Student: The target is a hemerythrin-like domain-containing protein from Rhizobiaceae: MDHLALIEEHLAAAERHVADGERHVAHQREIVAKLEGNGSDTATARQLLSTFEEALAWHIADRDRLIREKLDAIR

The starting antibody Fv, with each chain numbered sequentially, is: VH: EVQLVESGGGLVQPGGSLRLSCAASGFNVLNHKMHWVRQAPGKGLEWVAAIFKFFGWTYYADSVKGRFTISADTSKNTAYLQMNSLRAEDTAVYYCSRGSFPKGFGVWGQGTLVTVSS VL: DIQMTQSPSSLSASVGDRVTITCRASQDNSLPVAWYQQKPGKAPKLLIYSDDKLESGVPSRFSGSRSGTDFTLTISSLQPEDFATYYCQQSSPRGTTFGQGTKVEIK

Here is the predicted structure of the unmutated complex.
């Protein structure tokens, strides 16, 4: 119970982080697209997008690993 | 140029408190995961805490949970480590670092010494 | 939860030697490992990230590899400036774990 409960707690946090990251990446992509459409400089906005994409990828990998750990724990 | 500068170390009695600062330049602490890593004299590296300020996420090693609080002030571009209920085993050089997925910890400060002694 | 067991804890070598340092993770996972060099009185310096990627400005004599839970740092031809302590690190979003270090000393 303690081990599975800890995995489930971490998985819930990872799912929140993925959802947050997906939301921020989508919003930042809209900002970049708007700046491009206006002919504005996009360098700073693209740097932020890259940072958010890297964070999202990390959290997706963590969620997927925790799903595997949960499945292993209930087997 | 990307730089991190720690400050606030010193001598403190057991049970005391101390606040460390990590001033950043060349990037915005809001948008990067920031870490504290400590090294006891003659010992290895021990990760302590991390903050990703934009998301409001904080993480702590078990050895410091409930005693230490990591925070950041974006207007000063500075991360902090509030250390309470200090113990002798907290004696170390404290480094701040910026970690980037997938690149690990590529930027480090010079460290600040914390000595917890009677 | 993750523990990194580094071996050896120290070694003596001569300039020109091939040096191999190993870390073993307590869990078989896909989390990345990085390697750091630290000289006395200095902050650690990132050498290798994502198991086998060379950090910018790091000499090509440094390389990293992964086999299951075993991670290896290799210095192909040891130079005078390579006498230092080396640390492995495995990271997760919740925290990170360093190995205990390997001191490389002049023979």
């Amino acid at each position: 119970m303690d081990h599975l409960a800890l995995i489930e707690e971490h998985l819930a946090a990872a799912e929140r982080h993925v959802a947050d990251g997906e939301r921020h990446v989508a919003h930042q992509r809209e900002i970049v697209a708007k700046l491009e459409g206006n002919g504005s400089d996009t360098a700073t906005a693209r740097q932020l997008l890259s940072t958010f994409e890297e964070a999202l990828a990390w959290h997706i990998a963590d969620r997927d690993r925790l799903i595997r750990e949960k499945l292993d724990a209930i087997r | 140029e990307v730089q991190l500068v720690e400050s606030g170390g010193g001598l403190v009695q057991p049970g005391g408190s101390l606040r460390l600062s990590c001033a950043a330049s060349g990037f915005n602490v809001l948008n990067h995961k920031m870490h504290w890593v400590r090294q006891a004299p003659g010992k290895g590296l021990e990760w302590v805490a991390a903050i990703f300020k934009f998301f409001g996420w904080t993480y702590y090693a078990d050895s410091v949970k409930g005693r230490f609080t990591i925070s950041a002030d974006t207007s000063k571009n500075t991360a902090y480590l509030q250390m309470n209920s200090l113990r002798a085993e907290d004696t170390a050089v404290y480094y701040c670092s910026r970690g980037s997925f997938p690149k690990g910890f590529g930027v480090w400060g010079q460290g600040t010494l914390v000595t917890v002694s009677s | 939860d993750i523990q990194m067991t580094q071996s050896p804890s120290s070694l003596s070598a001569s300039v020109g030697d091939r040096v191999t340092i190993t870390c073993r993770a307590s869990q078989d996972n896909s989390l990345p490992v990085a390697w750091y060099q630290q000289k006395p009185g200095k902050a650690p310096k990132l050498l290798i990230y994502s198991d086998d990627k060379l950090e910018s400005g790091v000499p090509s004599r440094f390389s990293g590899s992964r086999s299951g839970t075993d991670f290896t740092l290799t210095i192909s031809s040891l130079q005078p400036e390579d006498f230092a302590t080396y640390y492995c690190q495995q990271s997760s979003p919740r925290g990170t774990t360093f190995g205990q270090g390997t001191k490389v000393e002049i023979k």

Tutor: All structures and binding effects here are model predictions, with no assay behind them.

Student: The first step combines HC F52W, LC S30D and LC S92V. The start has no reliable pose, so their old contacts are unknown. Should they go into affinity maturation?

Tutor: Yes, they are predicted to boost binding, and this becomes the reference. HC W52 rests on target T51 and A55, LC V92 grazes target W58, D62 and R65, and LC D30 has no lasting partner. No single replacement can claim the credit.

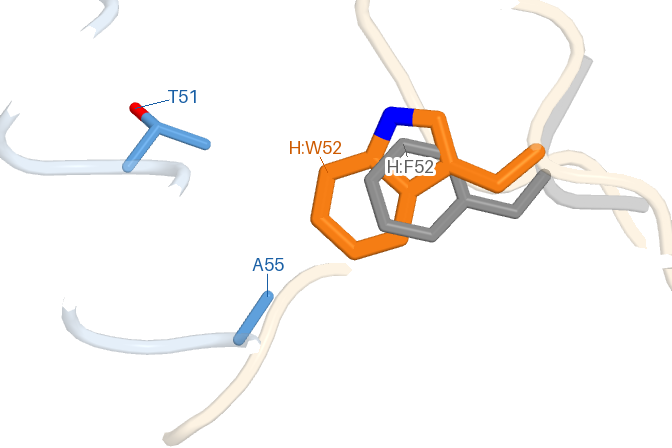
HC F52W beside target T51 and A55, with the old side chain gray, the new one orange and target residues blue. Dashes in these pictures mark polar contacts in a single prediction; the text counts only contacts that most of the models share.

Student: LC S91 in CDR-L3 brushes target W58. Is the S91L variant a poorer binder than the reference?

Tutor: No, it is predicted to be better, and it stays. Leucine still only brushes W58, but HC F101 gains target A57, and LC D28 gains a backbone hydrogen bond to target R68. The benefit may be indirect.

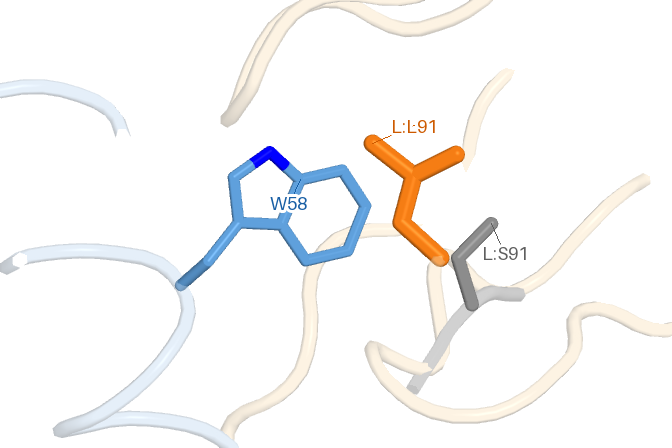
LC S91L beside target W58.

Student: HC H32 has no steady partner, while LC D28 makes that bond to target R68. Would HC H32S with LC D28E be preferred?

Tutor: No, neither design is predicted to bind better, so the reference stands. HC S32 remains unengaged and LC E28 only skims R68. LC Q27 gains target R65 while HC F101 loses target A57, perhaps an even trade.

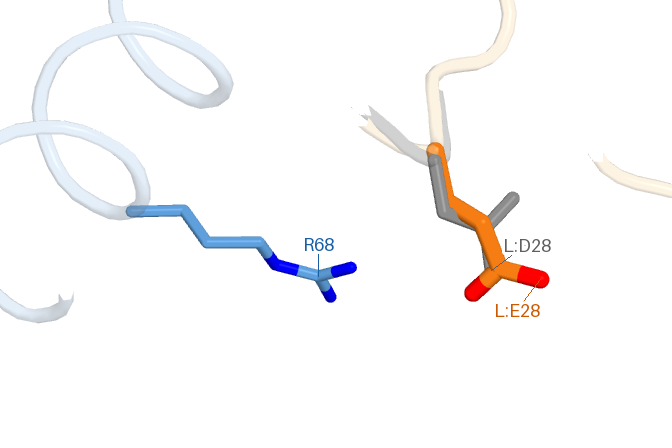
LC D28E beside target R68.

Student: HC F54 in CDR-H2 lies against target F52. Does F54I reduce binding?

Tutor: No, predicted binding increases, and we keep it. Isoleucine lightly touches target L48 and T51, and HC W57 leaves target H17. These contacts don't explain the gain.

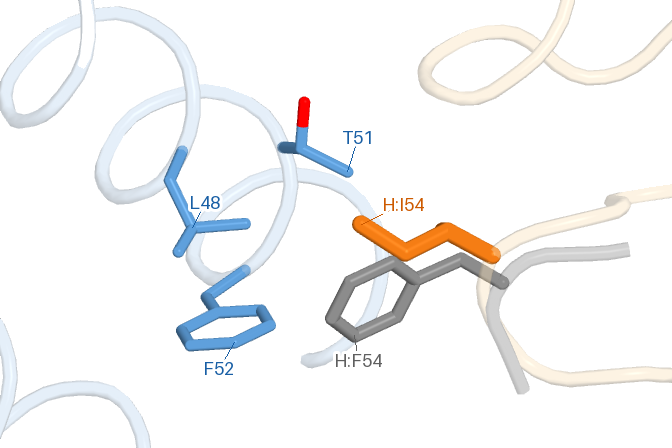
HC F54I with target L48, T51 and F52.

Student: HC N31 in CDR-H1 hydrogen-bonds to target T51 through the backbone. Does N31F make it bind better?

Tutor: Yes, predicted binding goes up, giving a new reference. The ring settles against target Q47, probably covering helix surface that asparagine cannot.

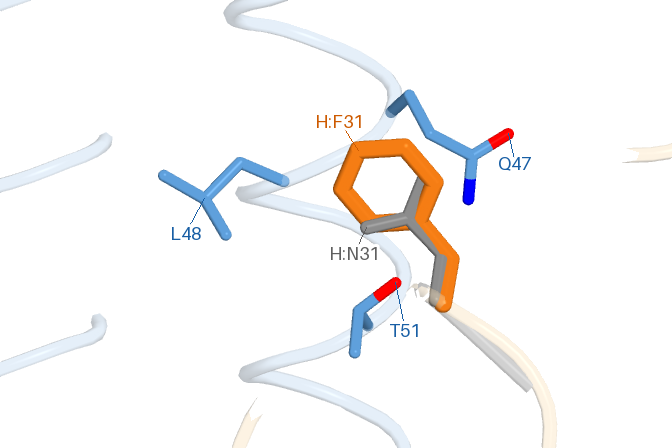
HC N31F with target Q47, L48 and T51.

Student: With HC F31 on target Q47, does F31S weaken or strengthen the grip?

Tutor: It is predicted to weaken it, so phenylalanine stays. Serine only grazes target L48, and HC W52 loses target T51. Serine seems too small to replace the ring.

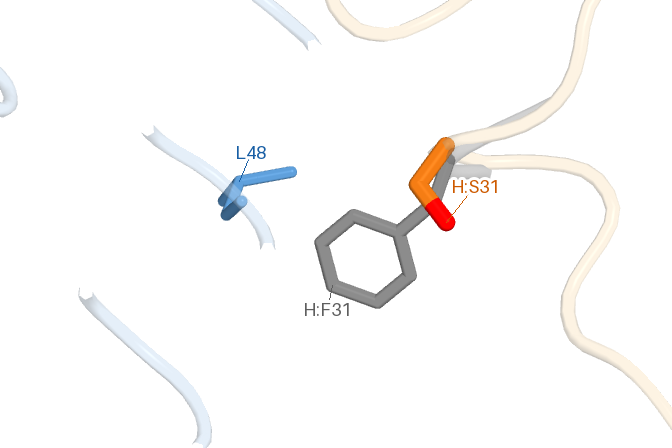
HC F31S beside target L48.

Student: HC Y59 leans on target W58, and LC N29 skims target R68. Should HC Y59F and LC N29Y go forward?

Tutor: Yes, predicted binding improves, and both join the reference. HC F59 keeps W58, and HC W57 now meets it too, though LC L31 loses target A61. LC Y29 lies across target R65, R68 and E69, hydrogen-bonding to E69. Tyrosine plausibly suits these long charged side chains, although this step cannot separate the replacements.

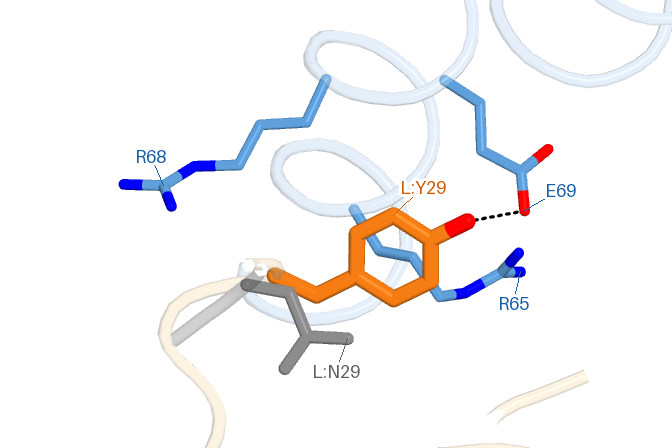
LC N29Y with target R65, R68 and E69.

Student: HC W52 covers target T51, E54, A55 and W58; LC Y29 holds that charged patch; LC P93 meets target W58, A61 and D62. Is a variant with HC W52F, LC Y29F and LC P93Y a poorer binder?

Tutor: Yes, far poorer in the prediction, so all are dropped. HC F52 retains only T51. LC F29 loses R68 and, lacking a hydroxyl, the E69 hydrogen bond. LC Y93 meets target W58, H59 and D62. LC L91 gains W58, but HC W57, HC F59 and LC R94 lose it. The blame cannot be divided.

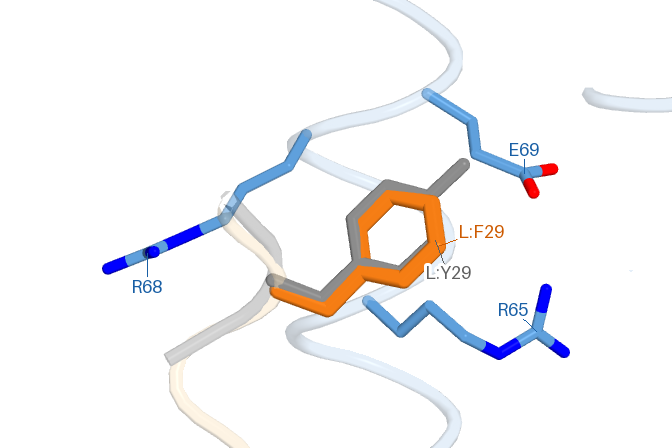
LC Y29F with target R65, R68 and E69.

Student: HC F101 in CDR-H3 contacts target A57, W58 and A61, with a backbone hydrogen bond to E54. LC D30 now forms a salt bridge with target R68. Would HC F101H with LC D30E be preferred?

Tutor: No, the reference is predicted to bind better and remains. LC E30 preserves the bridge, and HC H101 loses only A61, but the hydrogen bonds from HC F31 and LC Y29 disappear. Polar histidine may suit that alanine-lined surface less, though either replacement could be responsible.

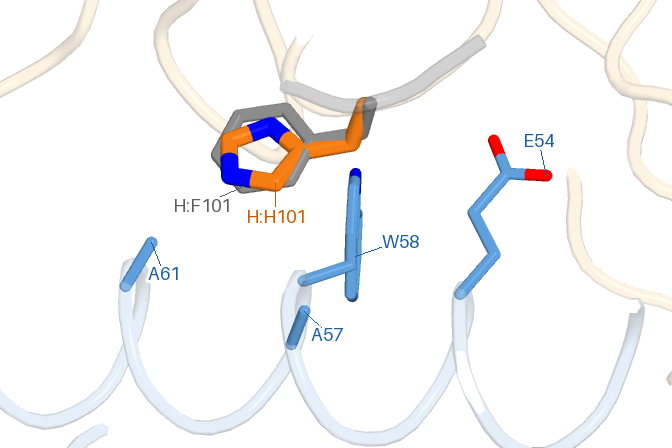
HC F101H with target E54, A57, W58 and A61.

Student: In this reference, HC F31 sits on target Q47 and L48, with a backbone hydrogen bond to T51. Does F31G reduce binding?

Tutor: Yes, the predicted drop is large, and we discard it. No reliable pose emerges. Glycine removes the side chain and may also loosen the loop.

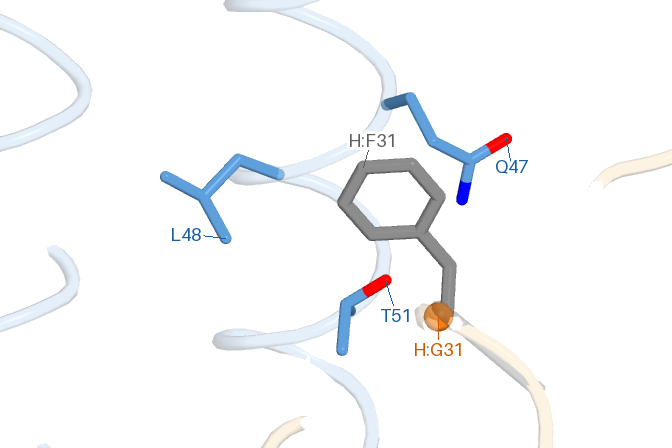
HC F31G laid onto the reference pose, with target Q47, L48 and T51.

Student: Does HC F31V, at that same site, improve binding?

Tutor: No, it is predicted to bind far worse and is set aside. Valine finds no steady partner and the pose shifts, with HC W57 trading target W58 for H17. Hydrophobicity without reach seems insufficient.

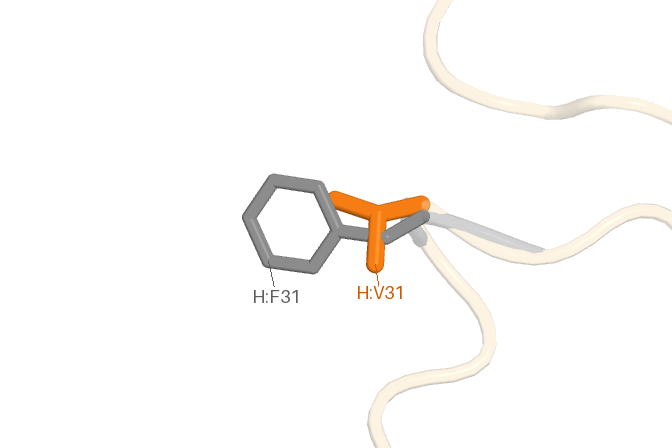
HC F31V, with no target residue close enough to be drawn.

Student: LC Y29 spans target R65, R68 and E69. Does Y29K weaken or strengthen the grip?

Tutor: It weakens the predicted grip, so tyrosine stays. Lysine only brushes R68, and LC D28 loses its salt bridge to that residue. Lysine lacks a flat ring, and the arginines may repel it.

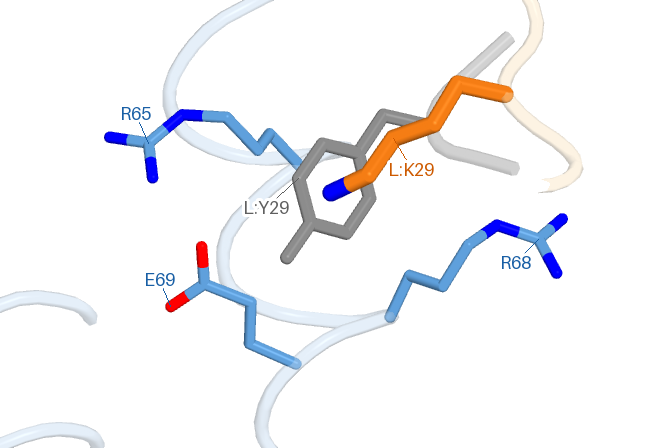
LC Y29K with target R65, R68 and E69.

Student: Should HC F31A, replacing the ring on target Q47 and L48, go into maturation?

Tutor: No, it is predicted to undermine binding severely. Alanine just reaches target T51, and HC W57 loses target W58. Again size seems to matter, though the contacts don't explain why serine's earlier loss is milder.

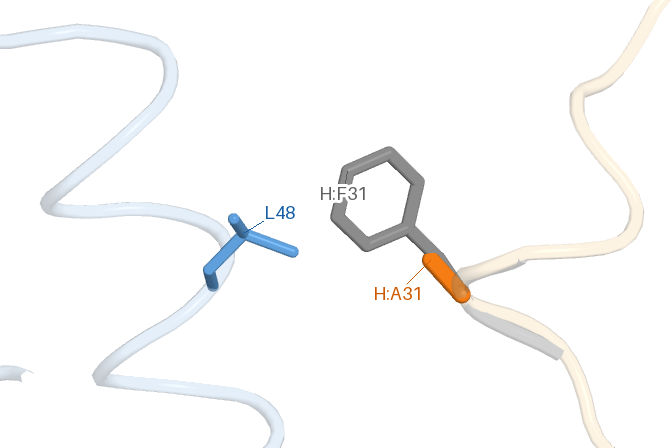
HC F31A beside target L48.

Student: HC F55 rests on target T51, F52 and A55. Is the F55I variant a poorer binder?

Tutor: Yes, by prediction, so the reference holds. Isoleucine keeps those partners, but HC F59 and LC R94 lose target W58, and R94 loses its salt bridge with target D62. The ring may help seat the whole Fv.

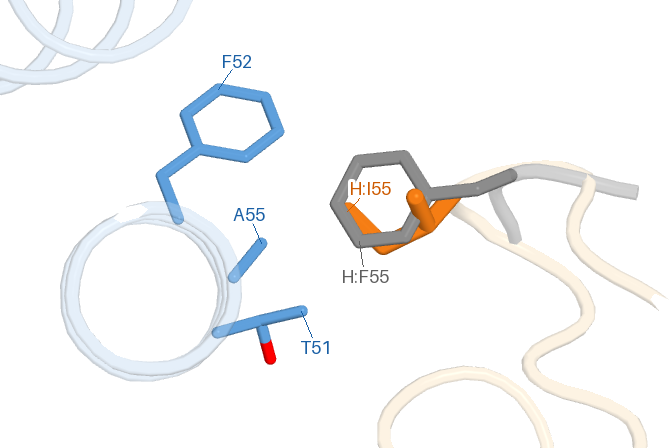
HC F55I with target T51, F52 and A55.

Student: HC I54 lightly touches target L48 and T51. Would I54P be preferred?

Tutor: No, the reference is predicted to bind far better and stays. Proline nestles against target L48 and F52, but HC W57 moves toward target H17 and D20, and both it and HC F59 leave target W58. Proline's constrained backbone may reshape CDR-H2.

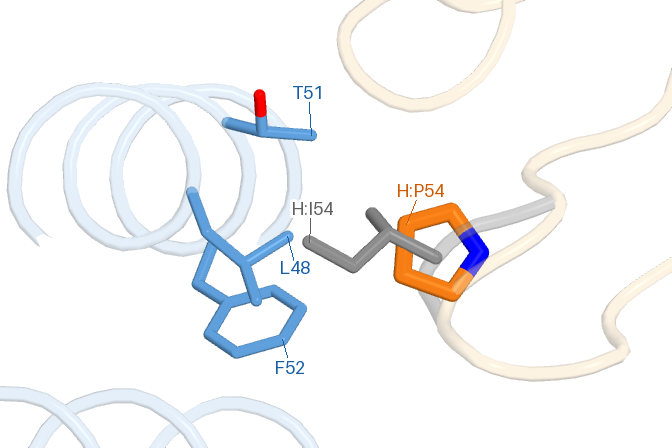
HC I54P with target L48, T51 and F52.

Student: LC D30 pairs with target R68. Does D30L reduce binding?

Tutor: No, predicted binding holds, and the reference is unchanged. Leucine merely grazes R68, so this bridge seems dispensable, perhaps because LC D28 also pairs with that arginine.

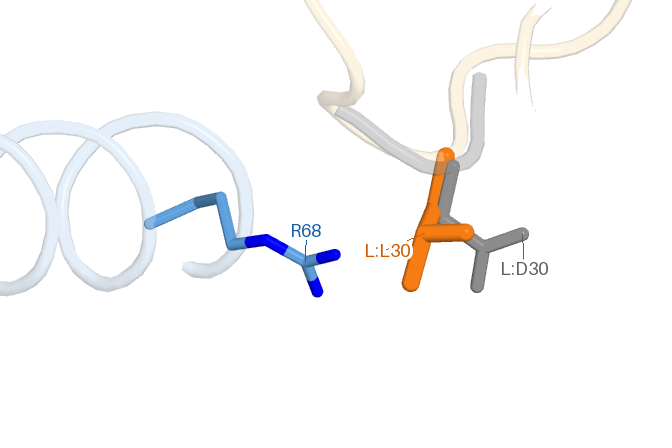
LC D30L beside target R68.

Student: Which design comes out best?

Tutor: The one carrying HC N31F, F52W, F54I and Y59F with LC N29Y, S30D, S91L and S92V. It has a confident modelled interface and is predicted to bind far better than the start.

Its sequence is: VH: EVQLVESGGGLVQPGGSLRLSCAASGFNVLFHKMHWVRQAPGKGLEWVAAIWKIFGWTFYADSVKGRFTISADTSKNTAYLQMNSLRAEDTAVYYCSRGSFPKGFGVWGQGTLVTVSS VL: DIQMTQSPSSLSASVGDRVTITCRASQDYDLPVAWYQQKPGKAPKLLIYSDDKLESGVPSRFSGSRSGTDFTLTISSLQPEDFATYYCQQLVPRGTTFGQGTKVEIK

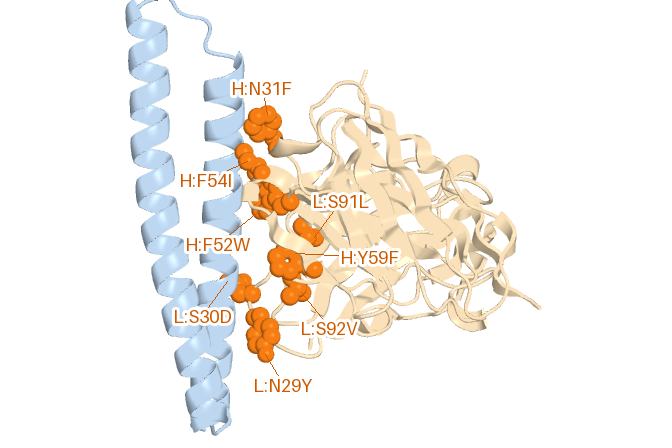
The whole final complex, with the target pale blue, the binder pale orange and side chains that differ from the start as orange spheres.

Student: What does this target want from a binder?

Tutor: The predictions favor aromatic side chains along the helix from target Q47 to E69. Phenylalanine at HC 31 covers target Q47 and L48, and HC W52 and F55 cover target T51 and A55. Target W58 is the hub, surrounded by HC W52, W57, F59 and F101 and LC P93 and R94. At the charged end, LC Y29 supplies a ring and a hydroxyl, while LC R94 pairs with target D62 and LC D28 with target R68. Support for HC W52, HC F101 and LC P93 comes only from combined replacements.

The predictions also favor isoleucine at HC 54 and leucine at LC 91, despite their light contacts, while LC 30 tolerates losing its charge. They argue against small residues at HC 31, proline at HC 54, isoleucine at HC 55 and lysine at LC 29, and against changes that pull the binder's rings away from target W58.